# Side-chain swaps in a minibinder against a MarR family regulator

The target is a MarR family transcriptional regulator from Hyphomicrobiales.

Target sequence: MAREDATFLVLNGSHLKKMATAEEIAAAVGVASDVAAECLAAAVERGWAMNLEGKYLVVPDGTAQVHRSYAELYEPLRREGALPAWYARFEALNDQFIKAVSDWQKSDGDAKAEAKILKIAERLIKAIRDIVPTIPRYENYVRRFASGVARVDRGERDYVCGPTIDSVHTVWFEFHEDILSVLGRPRDV

Starting minibinder: QKMNKYQKEIIAIFEELLEAKESGNYTQKDFAEFVERFHKVIYKFYFEKDAPDAYFYDDNPEYREAMDEIFAKFEEVKKKRKKR

A model of the two together, with the target as the first chain:
């Protein structure tokens, strides 16, 4: 039985997306839109989030609550060698991804650079699957990455790096913050 | 304990939005542009590689205080629009 309840999933999803509608948050974390809306309304009442014209953002007290929840949920994983070792391997993928995105942007969207980004994203998908048994909710990242890759393959080029949609780069950013928070670490790159 | 450049930029764009709402020259296009600018600031974190640790998780008291004050002002504006 997963210990990540809807309150955590929705507040954390809001925190990771930084500024998003209830619908966007619901889709990102895999809950019904009305469940997300109820959790966000409760978060606003608690002083954890703000509703800015339909876009929700987590405020500092909510950020503190998210961090407390990560500690409560994932502290045992921080001491084990398997997840930290996994993260060390992720760091190499992250370096490659950052470089590939930079090359893609400098080349104004070169097809070779784009293909490299997608290949790196697929390698991350495989790597995340190795830790899904440990963190079952990470299956959602697998689906979101796969969806972004598929959209780019169909020619939707905004899904490489578009900052306001579920682009490959945006999902990568959210995942990176997520795994760092699981490990209790500050962002390192 | 100084705010990083990304935190300072976030404060600035929220202050611009607040001014627009207070001036009465506020449109949905202005809000959409604000949302895009906000996300582009976060996005720079990945591109510049000199982005500070804990961008929005940082326990920076100066940033917290600034954002708390900004959010309080947004709540004041909201209450005035709902005033009976």
């Amino acid at each position: 039985m997963a210990r990540e309840d809807a309150t955590f999933l929705v507040l954390n999803g809001s925190h990771l997306k930084k500024m998003a509608t209830a619908e966007e948050i619901a889709a990102a974390v895999g809950v019904a839109s009305d469940v997300a809306a109820e959790c966000l309304a409760a978060a606003v009442e608690r002083g954890w989030a703000m509703n800015l014209e339909g876009k929700y953002l987590v405020v500092p007290d909510g950020t503190a609550q998210v961090h407390r929840s990560y500690a409560e949920l994932y502290e045992p994983l921080r001491r084990e060698g398997a997840l930290p070792a996994w993260y060390a391997r992720f760091e190499a993928l992250n370096d490659q991804f950052i470089k590939a995105v930079s090359d893609w942007q400098k080349s104004d969207g070169d097809a070779k650079a784009e293909a490299k980004i997608l290949k790196i994203a697929e390698r991350l998908i495989k790597a995340i699957r190795d830790i899904v048994p440990t963190i079952p909710r990470y299956e959602n990242y697998v689906r979101r990455f796969a969806s972004g890759v598929a959209r780019v393959d169909r020619g939707e080029r905004d899904y490489v790096c578009g900052p306001t949609i579920d682009s490959v780069h945006t999902v990568w950013f959210e995942f990176h913050e997520d795994i760092l928070s699981v490990l209790g670490r500050p962002r390192d790159v | 304990q100084k705010m990083n450049k990304y935190q300072k930029e976030i404060i600035a764009i929220f202050e611009e939005l607040l001014e627009a709402k207070e001036s009465g020259n506020y449109t949905q296009k202005d809000f959409a542009e604000f949302v895009e600018r906000f996300h582009k600031v976060i996005y720079k974190f990945y591109f510049e590689k000199d982005a500070p640790d804990a961008y929005f998780y940082d326990d920076n008291p100066e940033y917290r205080e600034a954002m708390d004050e900004i959010f309080a002002k947004f709540e004041e504006v909201k209450k005035k629009r709902k005033k009976r």

Every structure and outcome here reflects how a prediction model sees the interface, and none is an experimental measurement.

## Trial 1: Y43N/Y46R

The predicted effect of Y43N/Y46R, both in binder helix 2, is positive. Y43 hydrogen-bonds to target H169 and the C161 backbone, whereas the smaller N43 only grazes that area. R46 keeps the tyrosine's packing against target F173 and adds a salt bridge to E177 and a hydrogen bond to the L16 backbone, despite lying near the positive K18. Neither swap can be credited alone. The pair becomes the template, the best design so far, on which the next trial builds.

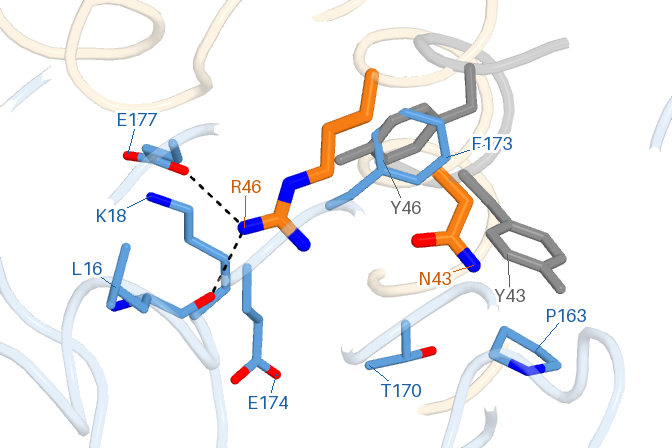
Y43N/Y46R near target L16, K18, P163, F173 and E177, with old side chains gray, new ones orange and target residues blue. In every panel, a dashed line is a polar contact in that particular model; some don't hold up in repeat predictions, and the text doesn't count them.

## Trial 2: Y55R

Y55R, in binder helix 3, is predicted to be harmless. Arginine keeps the contact with target H67 and loses that with P186, while binder D58 gains a hydrogen bond to target T63. These changes may offset each other, and the template keeps Y55.

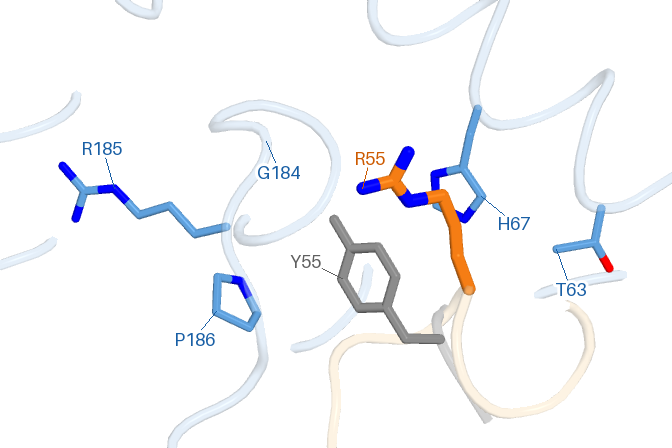
Y55R beside target T63, H67 and P186.

## Trial 3: F38I/I42A

With F38I/I42A in helix 2, the design is expected to be a much weaker binder. Both original residues rest on target K18, and neither replacement does, although I38 still reaches M19. Binder F34 also loses target M19 and L52. Removing so much nonpolar bulk probably loosens this patch, so far as the pair can be judged together. Both swaps are dropped.

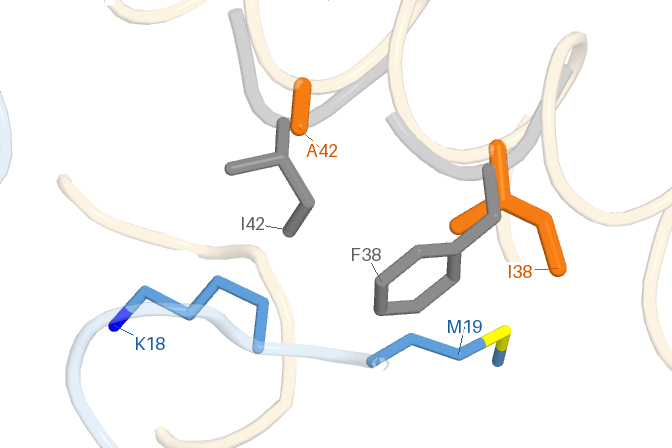
F38I/I42A with target K18 and M19.

## Trial 4: F14R

F14R, in binder helix 1, is predicted to be very harmful. The phenylalanine lies against target M19 and L57, and with arginine the complex can no longer be modelled reliably. A charge is probably costly to bury among these nonpolar side chains, so F14 stays.

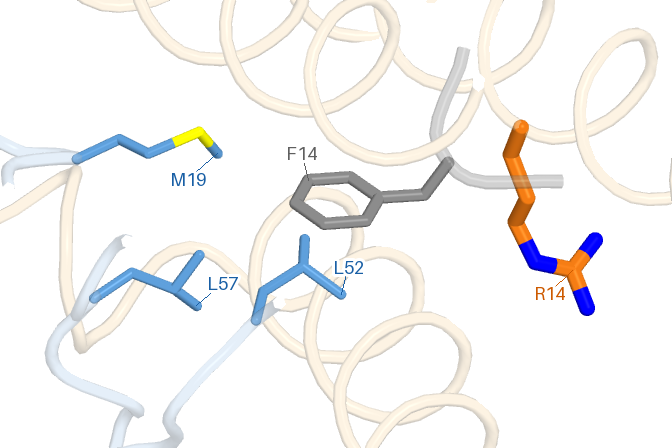
The F14R variant laid onto the earlier design's pose, near target M19, L52 and L57.

## Trial 5: F34Y

The predicted effect of F34Y in helix 2 is neutral. Phenylalanine touches target M19 and L52, while tyrosine finds no lasting partner, and binder Y57 picks up target K18. The lost contacts appear dispensable, but the swap is not adopted.

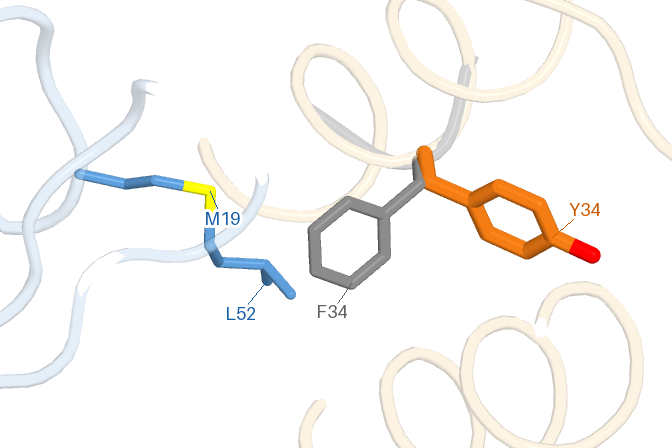
F34Y next to target M19 and L52.

## Trial 6: F47I

F47I, also in helix 2, is predicted to be harmless. Isoleucine gives up the ring's contacts with target I98, V101 and S102, keeps F173 and adds H169. A large aromatic side chain seems unnecessary here, though the template retains it.

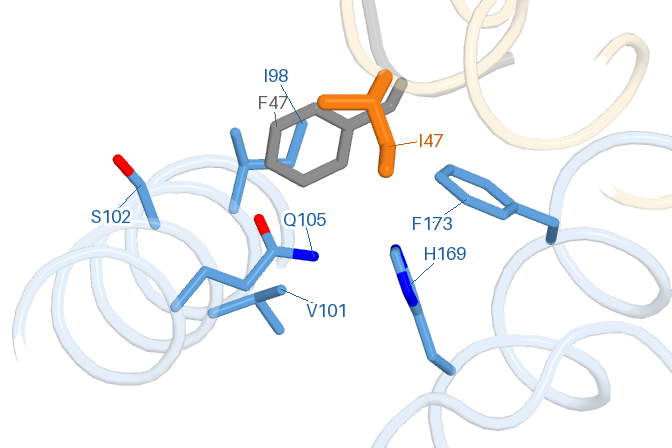
F47I among target I98, V101, S102, H169 and F173.

## Trial 7: R46S

The R46S variant is expected to bind about as well as the template. Serine loses the salt bridge to target E177 and the bond to the L16 backbone, but still touches F173 and hydrogen-bonds to H169. The salt bridge thus looks replaceable. With no gain, R46 remains.

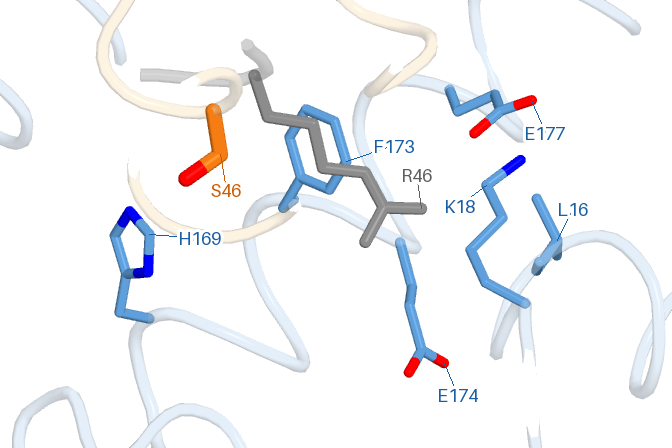
R46S with target L16, H169, F173 and E177.

## Trial 8: R46E

For R46E, the predicted effect is negative. Glutamate still packs against target F173, but puts a negative charge near E177, the arginine's salt-bridge partner. Since neutral serine is tolerated, repulsion is a likelier cause than the missing bridge. The template is unchanged.

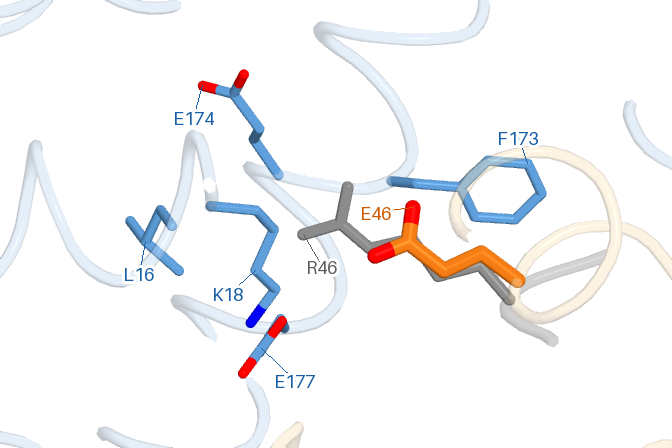
R46E near target K18, F173, E174 and E177.

## Trial 9: A51G

A51G, in the loop between binder helices 2 and 3, is predicted to be helpful. Alanine only brushes target R187, and glycine is just as marginal against H176 and L180, so the contacts do not explain the gain. Glycine may allow a more favorable backbone turn. It joins the template.

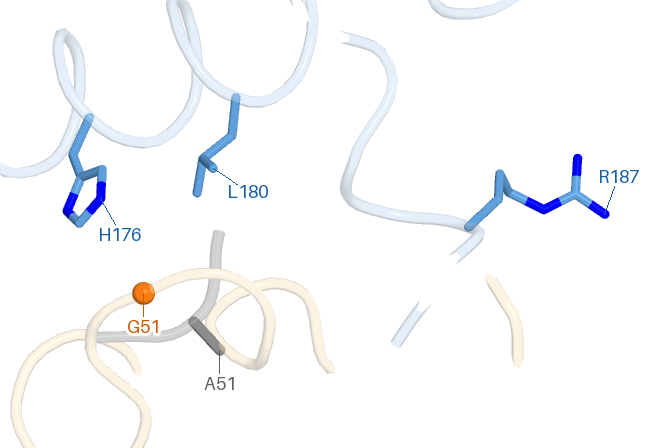
A51G near target H176, L180 and R187.

## Trial 10: H39L/D58E

H39L/D58E is expected to give a stronger binder. In helix 2, leucine keeps the histidine's packing on target P163 and T164 but loses M19, including a backbone hydrogen bond. In helix 3, D58 hardly reaches the target, while the longer E58 hydrogen-bonds to H15 and forms a salt bridge with K18. Binder F56 also gains target L180 and P186, and binder N43 bonds to target T170. The glutamate's reach is a plausible benefit, but it is not tested alone. Both swaps carry forward.

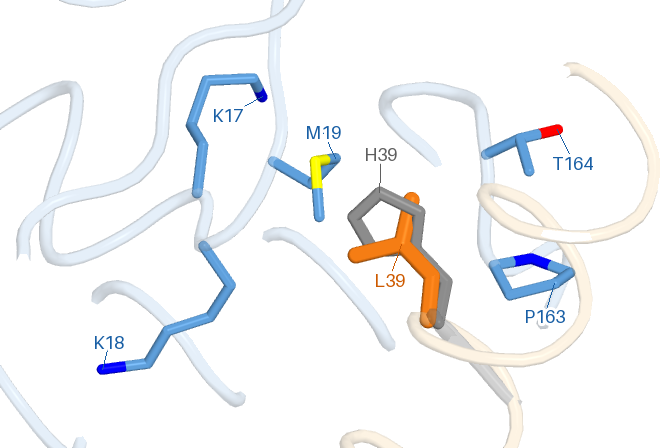
H39L beside target M19, P163 and T164.

## Trial 11: F31M/F47V

Together, the helix 2 swaps F31M/F47V are predicted to be harmless. The flexible methionine retains target L52 and K55 and trades E53 for M19, apparently an adequate substitute for the ring. Valine keeps only target F173 from the broad patch under F47. Neither swap enters the template.

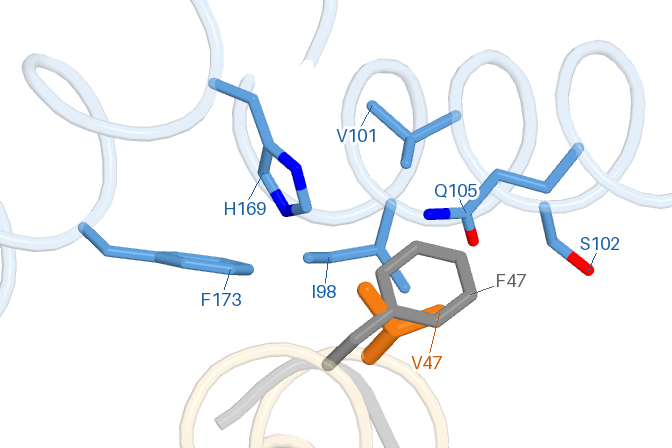
F47V with target I98, V101, S102, H169 and F173.

## Trial 12: F47D

F47D has a neutral predicted effect. Aspartate leaves target I98, V101 and S102, but touches F173 and hydrogen-bonds to H169. Tolerance of even a small charged residue suggests that the ring's packing adds little. F47 is retained.

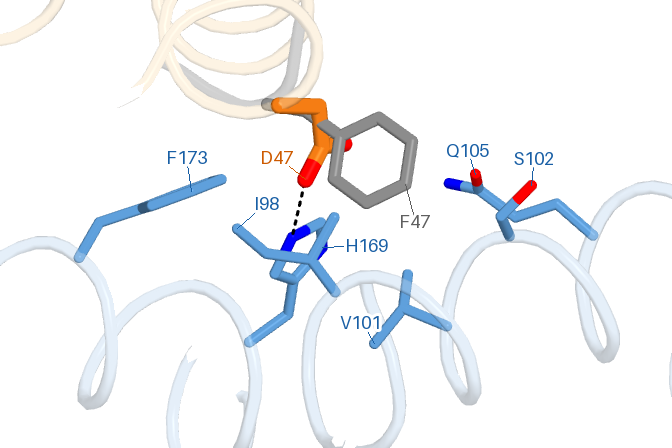
F47D among target I98, V101, H169 and F173.

## Trial 13: R46E

On the current template, R46E is predicted to be very harmful. Like charges again replace the salt bridge to target E177, and binder N43 loses target T170 and F173. The larger penalty might reflect the nearby acidic E58 of the binder, although other positions have also changed since trial 8. Arginine stays.

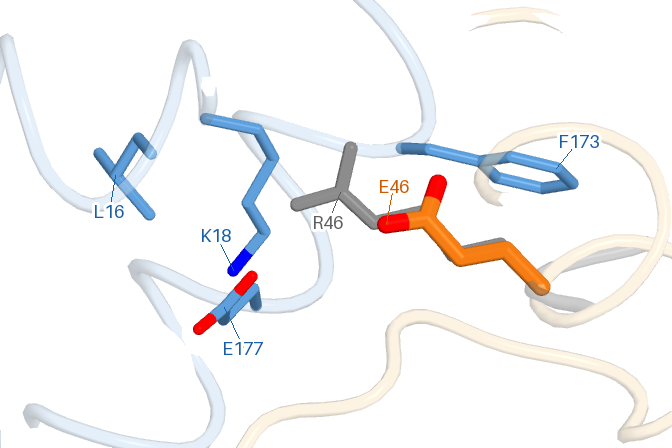
R46E beside target K18, F173 and E177.

## Trial 14: F38W

The predicted effect of F38W is strongly negative. Tryptophan contacts the same target K18 and M19 as phenylalanine, so its partners offer no explanation. The larger ring may displace the binder, consistent with binder Y55 losing target F173. The template keeps F38.

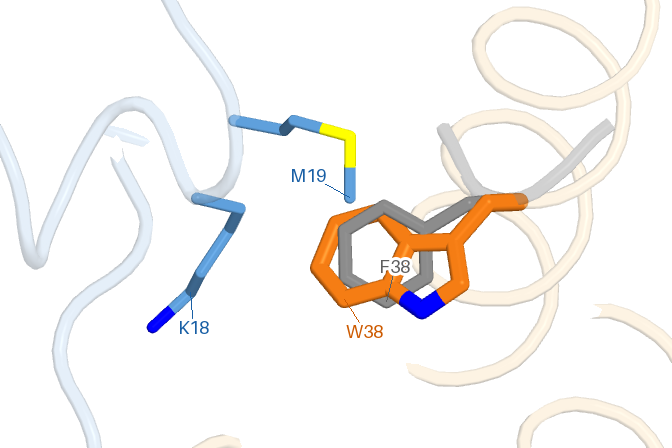
F38W against target K18 and M19.

## Trial 15: L39K

L39K is predicted to be harmless. Like leucine, lysine packs on target P163 and T164, and it restores the M19 packing and backbone hydrogen bond that histidine makes. The position seems to accept either a nonpolar side chain or a long one with a charged tip. L39 remains.

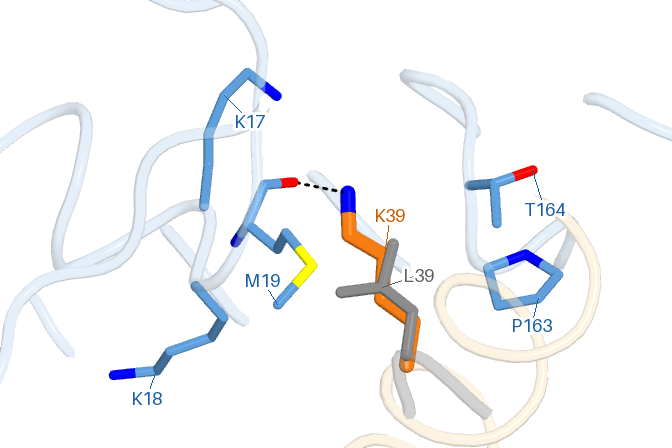
L39K with target M19, P163 and T164.

## Trial 16: N43Y/Y55A

N43Y/Y55A is expected to make a weaker binder. Y43 exchanges the hydrogen bond to target T170 for bonds to Q105 and H169, and packs more widely. Y55, which in this template lies on target F173, H176, E177 and L180 and hydrogen-bonds to H176, gives way to an alanine with no stable contact. Binder E58 also loses its salt bridge to target K18. Losing the ring at 55 may outweigh the new contacts, but the two effects cannot be separated. Both swaps are set aside.

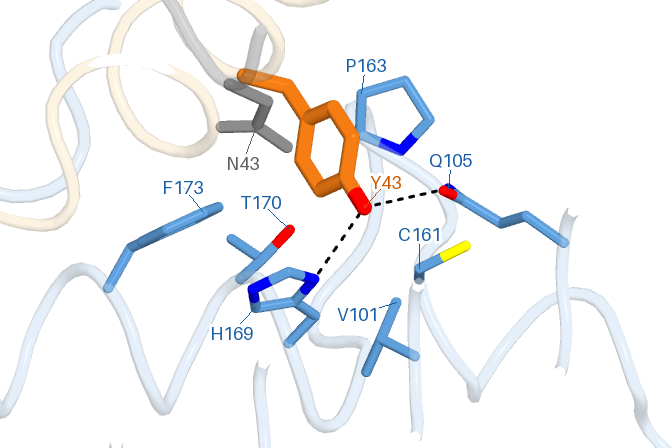
N43Y near target Q105, P163, H169, T170 and F173.

## Trial 17: D68N

D68N, in binder helix 4, is predicted to be helpful. Aspartate skims target P60, while asparagine packs against it, perhaps because a neutral amide sits more easily by the nonpolar ring. Binder I42 gains target K18, and the design improves even without the bond from binder N43 to target T170. N68 is added to the template.

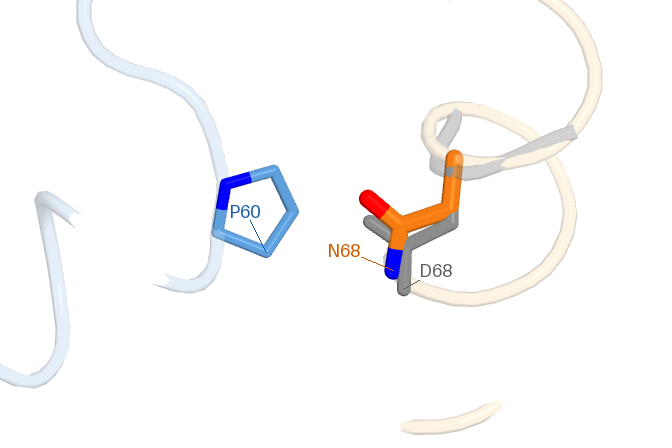
D68N next to target P60.

## Trial 18: Y55W

For Y55W, the predicted effect is negative. Tryptophan covers the same target F173, H176, E177 and L180 but lacks the tyrosine's hydrogen bond to H176. That bond, or the smaller ring's fit, probably matters in this arrangement, which differs from the one that tolerates arginine in trial 2. Y55 is kept.

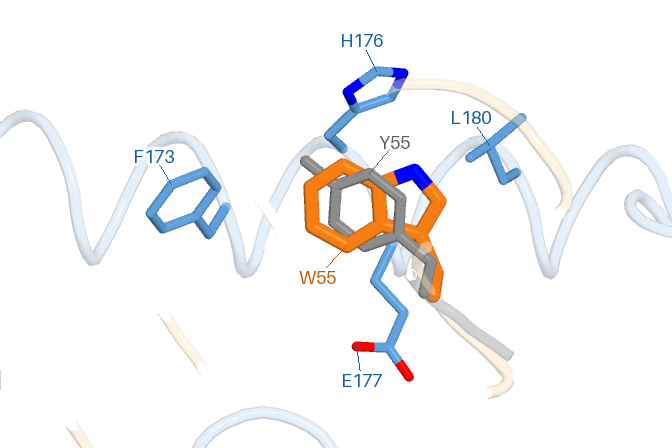
Y55W against target F173, H176, E177 and L180.

## The resulting design

The best design is the template from trial 17, carrying H39L/Y43N/Y46R/A51G/D58E/D68N. It is expected to be a much stronger binder than the start, and its interface is predicted with confidence.

Final minibinder: QKMNKYQKEIIAIFEELLEAKESGNYTQKDFAEFVERFLKVINKFRFEKDGPDAYFYEDNPEYREAMNEIFAKFEEVKKKRKKR

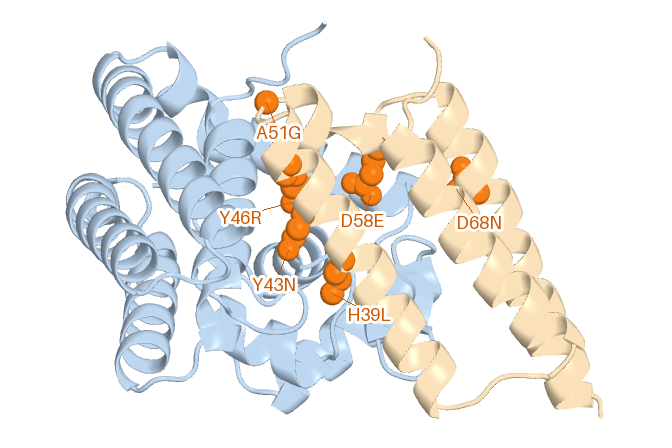
The whole final complex, with the target pale blue, the binder pale orange and side chains that differ from the start as orange spheres.

## What the target wants from a binder

The predictions favor nonpolar packing around target K18, M19 and L57, supplied by binder F14, F38 and I42. They disfavor arginine at 14, tryptophan at 38, and shrinking 38 and 42 together. Binder F71 and F74 extend the nonpolar surface over target M50 and its neighbors, but are untested.

Along the target helix bearing F173, H176 and E177, the predictions favor arginine or serine at binder position 46, with glutamate to be avoided. In the later templates, tyrosine at 55 is preferred to tryptophan. Glycine at binder 51 and asparagine at 68, against target P60, are each favored individually. Binder N43, and E58 with its polar links to target H15 and K18, have support only from paired swaps. Binder positions 31, 34, 39 and 47 tolerate the alternatives tried, and 47 accepts even aspartate despite the phenylalanine's broad contact.